The target was the stress responsive A/B barrel domain from Thorsellia.

Target sequence: MIRHIVLFRLHEFADGFDKNTNIERVKAALLACKSLPGIEKFEVITAKDGLEATMDVLLDTVFTDKSALDAYQVAPIHQEAVELIGKVRSARECFDYEI

Starting minibinder sequence: MSELLRIIFDLVAKQDLKAILEYLEKFGEEIVREAIEYLKNNPDDNAEYVISLYEIKMSGGSEKALEDLARRHNRI

Computed backbone of the complex, before any changes:
């Protein structure tokens, strides 16, 4: 299985909305991808008050294999998320590993 | 300048690598160079991506190198 972890920082204001609104927009767009095949885990996590976070959104996913991850990356619903996130993010970090 | 960058970032969000490269070629070398200097002074991850695409293209880099960079930038 492949674990795919992505972190985003968002601009304070982008695409006509403030950061808090854009966090909810990003979360919804990512969660729309949860129904794609070959997904074992799909969690979208945002910072909690009282805990340290230097990034605004955490995507924590597990795919059955690399083929499922590659199919996810090109799926139309995923491409919609990429477009939205591209308008509002200021940073992105990614880490994939085999489990 | 601002219109050039606005269009490029719209194309970046749409993941249209071919359109980004064609749009950069549409303008004179000096205008593009000035836009790249602006991005270097105002960095974020999309700005760094556009800078890297430009630098690969200007160094005679392969289509594969450009496609690999785009794929990496667009992974989520």
């Amino acid at each position: 299985m492949i674990r795919h972890i992505v972190l985003f920082r968002l601009h304070e204001f982008a695409d006509g909305f403030d950061k808090n609104t854009n966090i909810e927009r990003v979360k919804a767009a990512l969660l729309a991808c949860k129904s794609l095949p070959g997904i074992e885990k799909f969690e979208v996590i945002t910072a909690k008050d009282g805990l340290e976070a230097t990034m605004d959104v955490l995507l924590d996913t597990v795919f059955t294999d690399k083929s499922a991850l590659d199919a996810y990356q090109v799926a139309p619903i995923h491409q919609e998320a990429v477009e939205l996130i591209g308008k509002v993010r200021s940073a992105r970090e990614c880490f994939d590993y085999e489990i | 300048m601002s219109e050039l960058l606005r269009i490029i970032f719209d194309l970046v969000a749409k993941q249209d690598l071919k359109a980004i490269l064609e749009y950069l070629e549409k303008f004179g070398e000096e205008i593009v160079r000035e836009a790249i200097e602006y991005l270097k002074n105002n960095p974020d991850d999309n700005a760094e991506y556009v800078i890297s695409l430009y630098e690969i293209k200007m160094s005679g880099g392969s289509e594969k190198a450009l496609e690999d960079l785009a794929r990496r930038h667009n992974r989520i």

Every structure and binding outcome here was computed, and none was measured.

We began with K14R, in the binder's first helix, where the lysine only grazed the target's E83. Predicted binding was essentially unchanged, so the starting design remained the incumbent, the best design so far. Arginine grazed E83 too, suggesting that neither positive side chain contributed much.

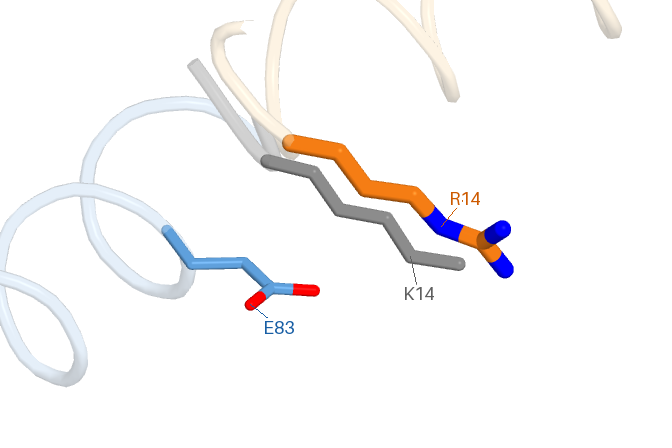
K14R beside target E83, with the old side chain gray, the new one orange and target residues blue. In every panel, a dashed line is a polar contact in that particular model; the text counts only contacts that most of the models share.

Round two combined K14A/D44T. Besides that marginal lysine, it replaced a binder loop aspartate that hydrogen-bonded to target H11 and rested against H11 and S90. The pair was predicted to destabilize the complex and was dropped. No reliable binding arrangement emerged. Losing the aspartate's contacts was a plausible cause, but the substitutions were not tested separately.

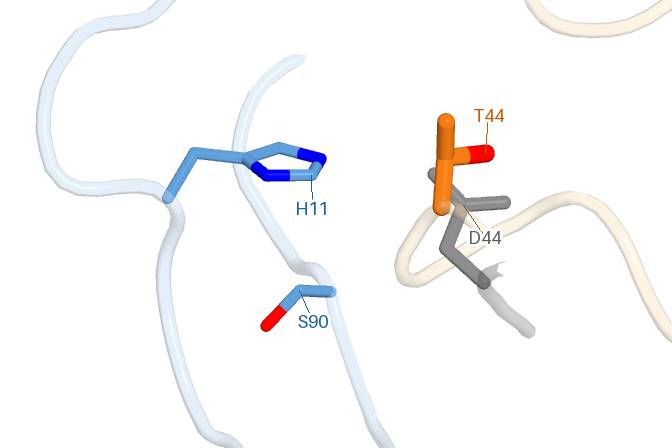
D44T with target H11 and S90.

Next came H73N, in the binder's fourth helix, where histidine hydrogen-bonded to target R89 through both backbone and side chain. This variant was predicted to bind worse, and the incumbent stayed. Its placement was uncertain, but the shorter asparagine may have been unable to reproduce the side-chain bond.

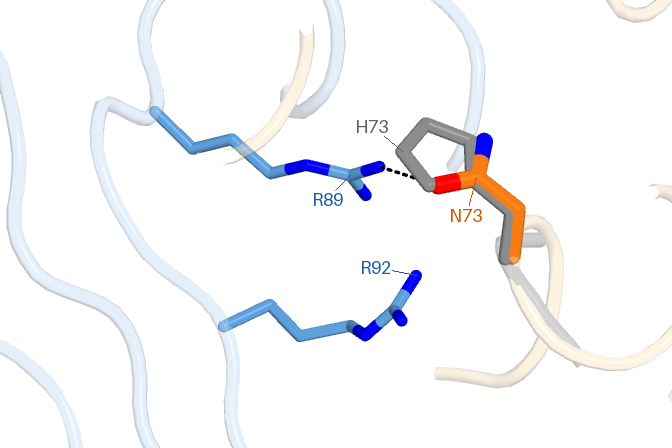
H73N near target R89 and R92.

H73F replaced that same R89-bonding histidine with phenylalanine. It too was predicted to bind worse, had no dependable placement and was discarded. Neither a polar amide nor a nonpolar ring had sufficed, which suggested that histidine's particular combination of shape and hydrogen bonding mattered.

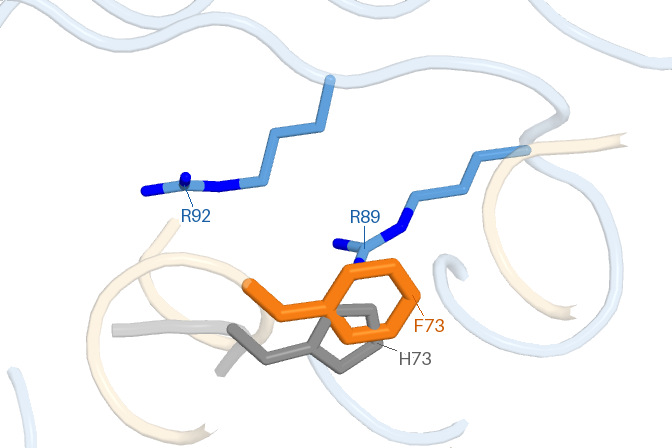
H73F near target R89 and R92.

Round five made P43K, at a binder loop proline with no consistent target contact. The substitution was predicted to stabilize the complex and entered the incumbent. Yet the lysine sat near target R9, where like charges should repel, so the contacts did not explain the gain. Perhaps removing proline freed the loop to settle more comfortably.

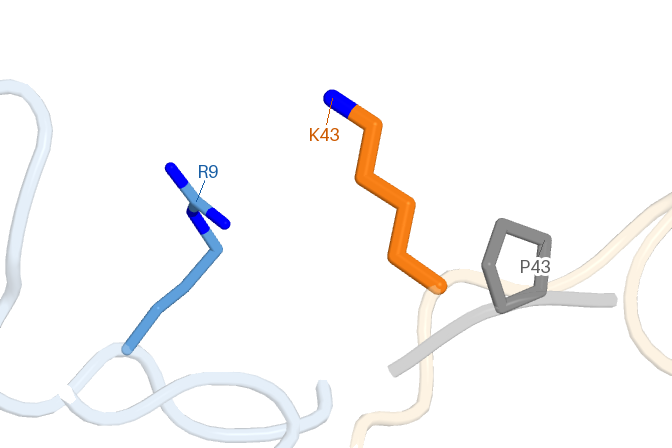
P43K beside target R9.

Back in the binder's first helix, A13I replaced an alanine that lay against target K87. The design was predicted to bind better and became the incumbent. Isoleucine touched target E83, G86 and K87, although binder Q15 lost its contact with target V82. The larger hydrophobic group probably covered this helix more fully: even charged residues offer nonpolar carbon to pack against.

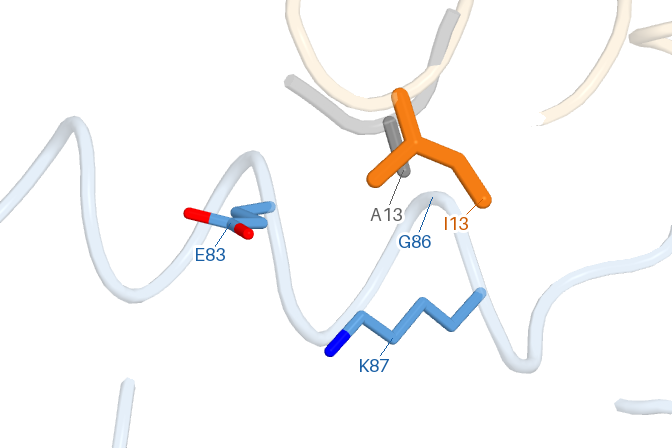
A13I with target E83, G86 and K87.

Then came R75P, in the binder's tail. The arginine lay against target Q73, formed a salt bridge with D96 and hydrogen-bonded through its backbone to R92. The variant was predicted to bind far worse and was set aside, with no trustworthy arrangement to inspect. Proline has no charge or backbone NH and restricts the chain's shape, any of which could have disrupted the tail.

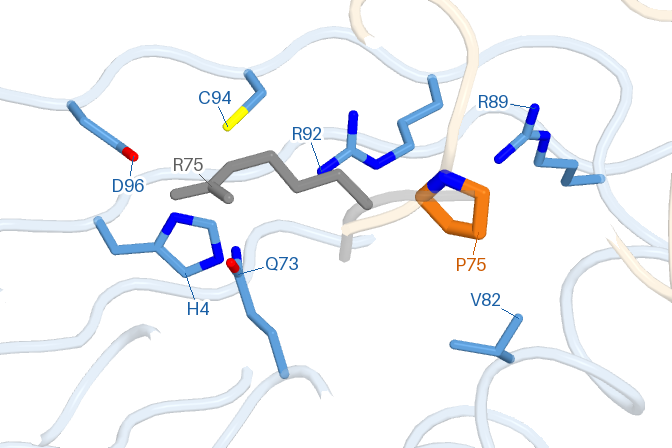
R75P amid target residues including Q73, R92 and D96.

In round eight, Q15D changed a binder loop glutamine that hydrogen-bonded to target Q79. It was predicted to destabilize the complex, so glutamine stayed. Aspartate made no lasting contact, and binder I76 also lost a backbone hydrogen bond to target H78. The new side chain was probably too short, and its charge may have been unwelcome near target E83.

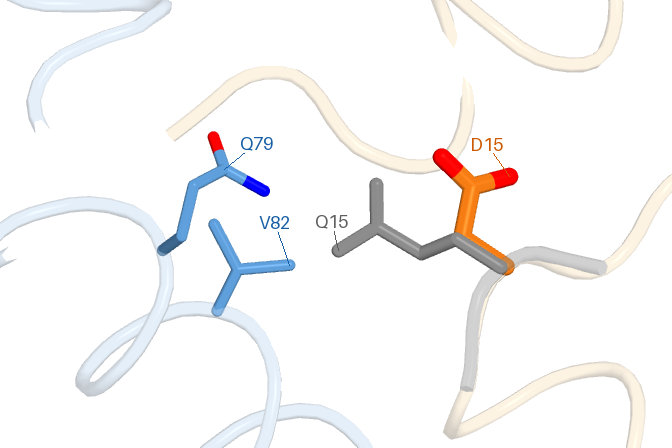
Q15D near target Q79 and V82.

D45W altered the binder's third helix. The aspartate there nestled against target R89, S90 and A91, with a salt bridge to R89 and a backbone-to-backbone hydrogen bond to S90. This design was predicted to bind much worse and went no further. The complex could not be modelled with confidence, but a bulky, neutral tryptophan would forfeit the salt bridge and might force the backbones apart.

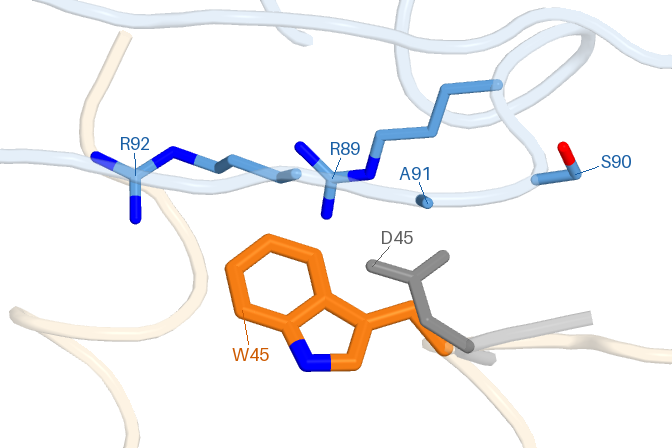
D45W with target R89, S90, A91 and R92.

Round ten tried R75Y, again replacing the binder arginine that contacted target Q73, R92 and D96. Tyrosine was predicted to stabilize the complex and was carried forward. It kept the backbone bond to R92, hydrogen-bonded to D96 and packed against H4, Q73, C94 and D96, while binder I76 lost contact with target A81. Broader packing with a polar tip apparently outweighed the lost salt bridge.

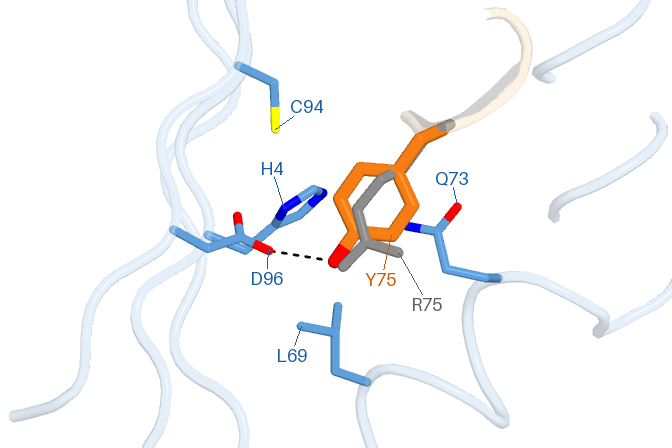
R75Y among target H4, L69, Q73, C94 and D96.

L66I changed a leucine in the binder's fourth helix that had no regular contact with the target. Predicted binding stayed about level, and the incumbent stood. Isoleucine did not engage the target either, so this similar hydrophobic residue presumably left the interface undisturbed.

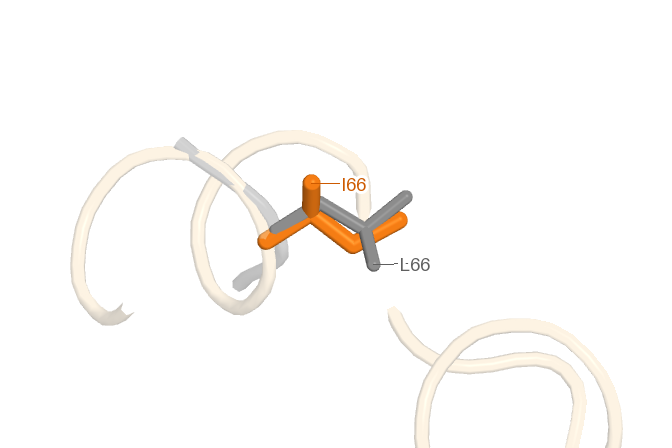
L66I, with no target residue close enough to be drawn.

Y75S/I76Y changed the binder's tail. Y75 had spanned the target patch from H4 to D96, while I76 packed against target F8, H78, V82 and I85 and made backbone hydrogen bonds to H4, Q73 and H78. Together the substitutions were predicted to destabilize the complex severely, and neither was kept. Serine bonded to Q73 and R92 but lost the ring's packing and the D96 bond. The new tyrosine reached R89 and R92 but left H78. Either the stripped patch or a poorly fitting ring could have been responsible.

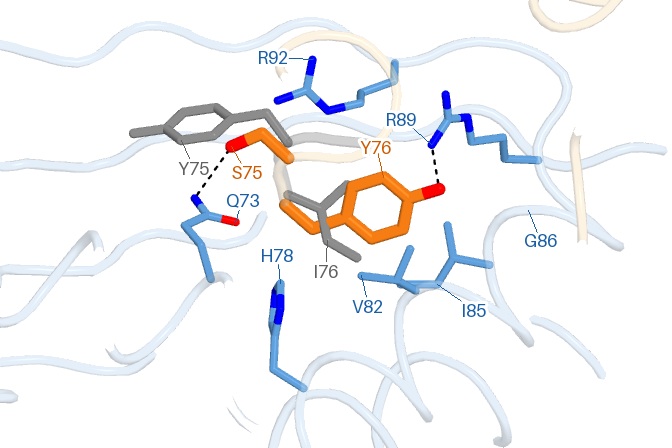
Y75S/I76Y with target residues including Q73, H78, V82, I85, R89 and R92.

Round thirteen paired I13E/D44Y, replacing the binder isoleucine on target E83 and K87 and the aspartate resting on target H11. The variant was predicted to bind far worse and was abandoned. With no credible arrangement, the causes could only be guessed: glutamate might repel E83, and tyrosine might crowd the H11 loop.

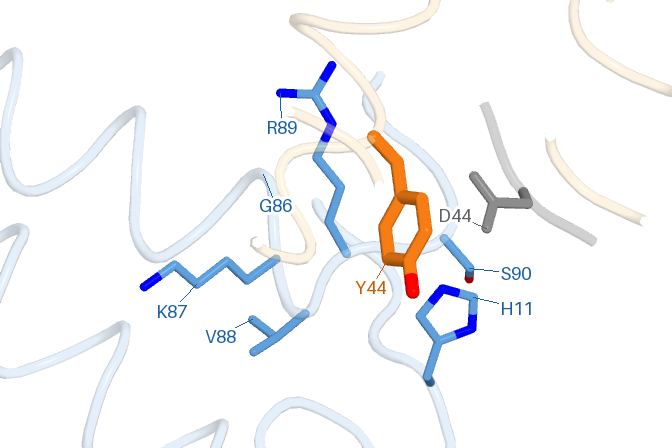
D44Y near target H11 and the stretch from G86 to S90.

K43R revisited the binder lysine near target R9. It made no appreciable difference to predicted binding, so lysine remained. Arginine added packing against R9 but preserved the like-charge pairing, and the extra contact apparently counted for little.

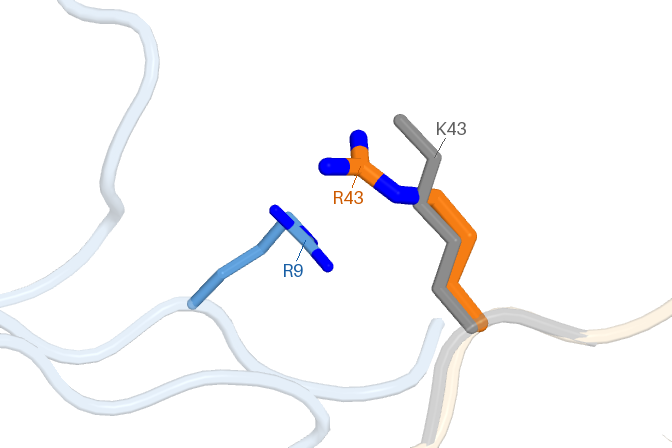
K43R beside target R9.

I76F replaced only the binder's terminal isoleucine, seated among target F8, H78, V82 and I85. The design was predicted to bind much worse, and isoleucine was retained. Phenylalanine reached target V6 and R92 but stopped packing on H78, and the backbone bond to H4 gave way to one with Y72. As with tyrosine here, a ring seemed to shift the terminus out of a fit that suited a branched aliphatic residue.

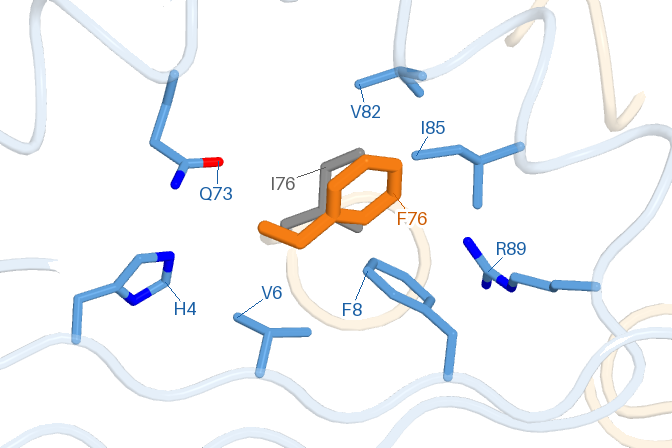
I76F among target residues including H4, V6, F8, V82 and I85.

Y75F removed just the hydroxyl from the binder tyrosine that packed on the target's H4 patch and bonded to D96 and R92. It was predicted to destabilize the complex sharply and was rejected. The ring still touched H4, Q73 and C94, and now L69, but both hydrogen bonds vanished. Binder I76 also shifted, trading its backbone bond with target Q73 for one with Y72 and touching A81. Arginine and tyrosine had both reached D96, suggesting that this polar link helped position the whole tail.

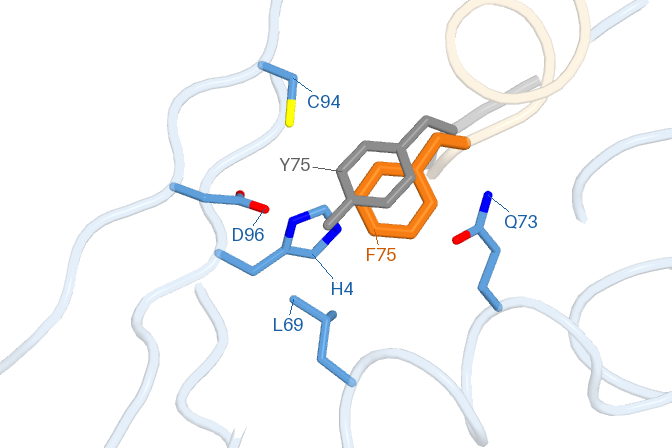
Y75F among target H4, L69, Q73, C94 and D96.

Round seventeen combined K43D/R72E. The binder lysine sat near target R9, and the arginine, in the fourth helix, hydrogen-bonded through its backbone to target R92. The pair was predicted to stabilize the complex and was adopted. D43 formed a salt bridge with R9, while E72 kept the backbone bond. Turning repulsion into attraction was a likely benefit, though E72 may also have suited this arginine-rich surface, and their contributions were not separated.

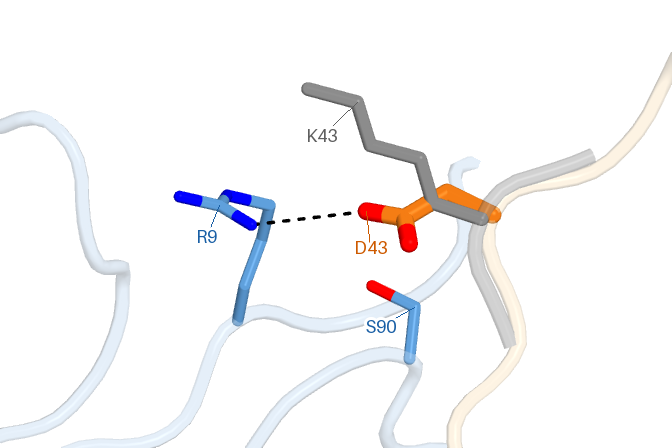
K43D with target R9 and S90.

That design was the best overall. Carrying A13I/P43D/R72E/R75Y, it was predicted to bind far better than the start, with a confidently modelled interface.

Final minibinder sequence: MSELLRIIFDLVIKQDLKAILEYLEKFGEEIVREAIEYLKNNDDDNAEYVISLYEIKMSGGSEKALEDLAREHNYI

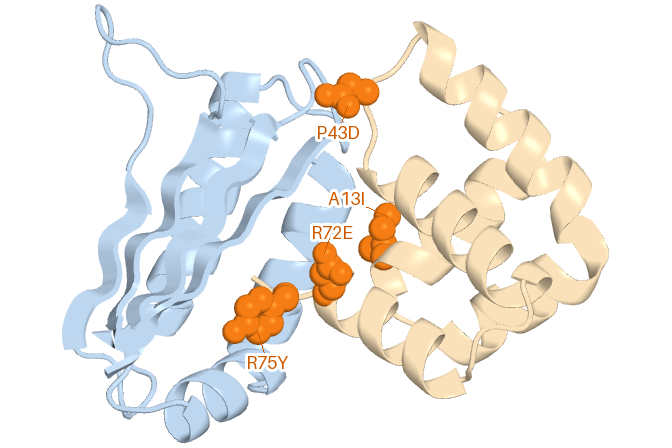
The final complex, with the target pale blue, the binder pale orange and side chains that differ from the start as orange spheres.

So what did this target want? The predictions favored a precisely fitted binder tail: tyrosine at 75, packing on the target while bonding to its D96, and isoleucine at 76 against target F8, H78, V82 and I85. Along the target's helix, they favored a hydrophobic side chain at binder position 13 and a glutamine at 15 long enough to reach Q79.

Near the target's arginines, the preferred design used binder D45 and H73 to hold R89, and acidic residues at 43 and 72, supported only as a pair. Binder D44 stayed against target H11, having been replaced only alongside other substitutions, and the untested N46 bonded to the backbone of target G86. Conservative changes at binder positions 14 and 66 mattered little. The predictions argued against tryptophan at 45, aromatic rings at 76, proline or phenylalanine at 75, aspartate at 15, and asparagine or phenylalanine at 73.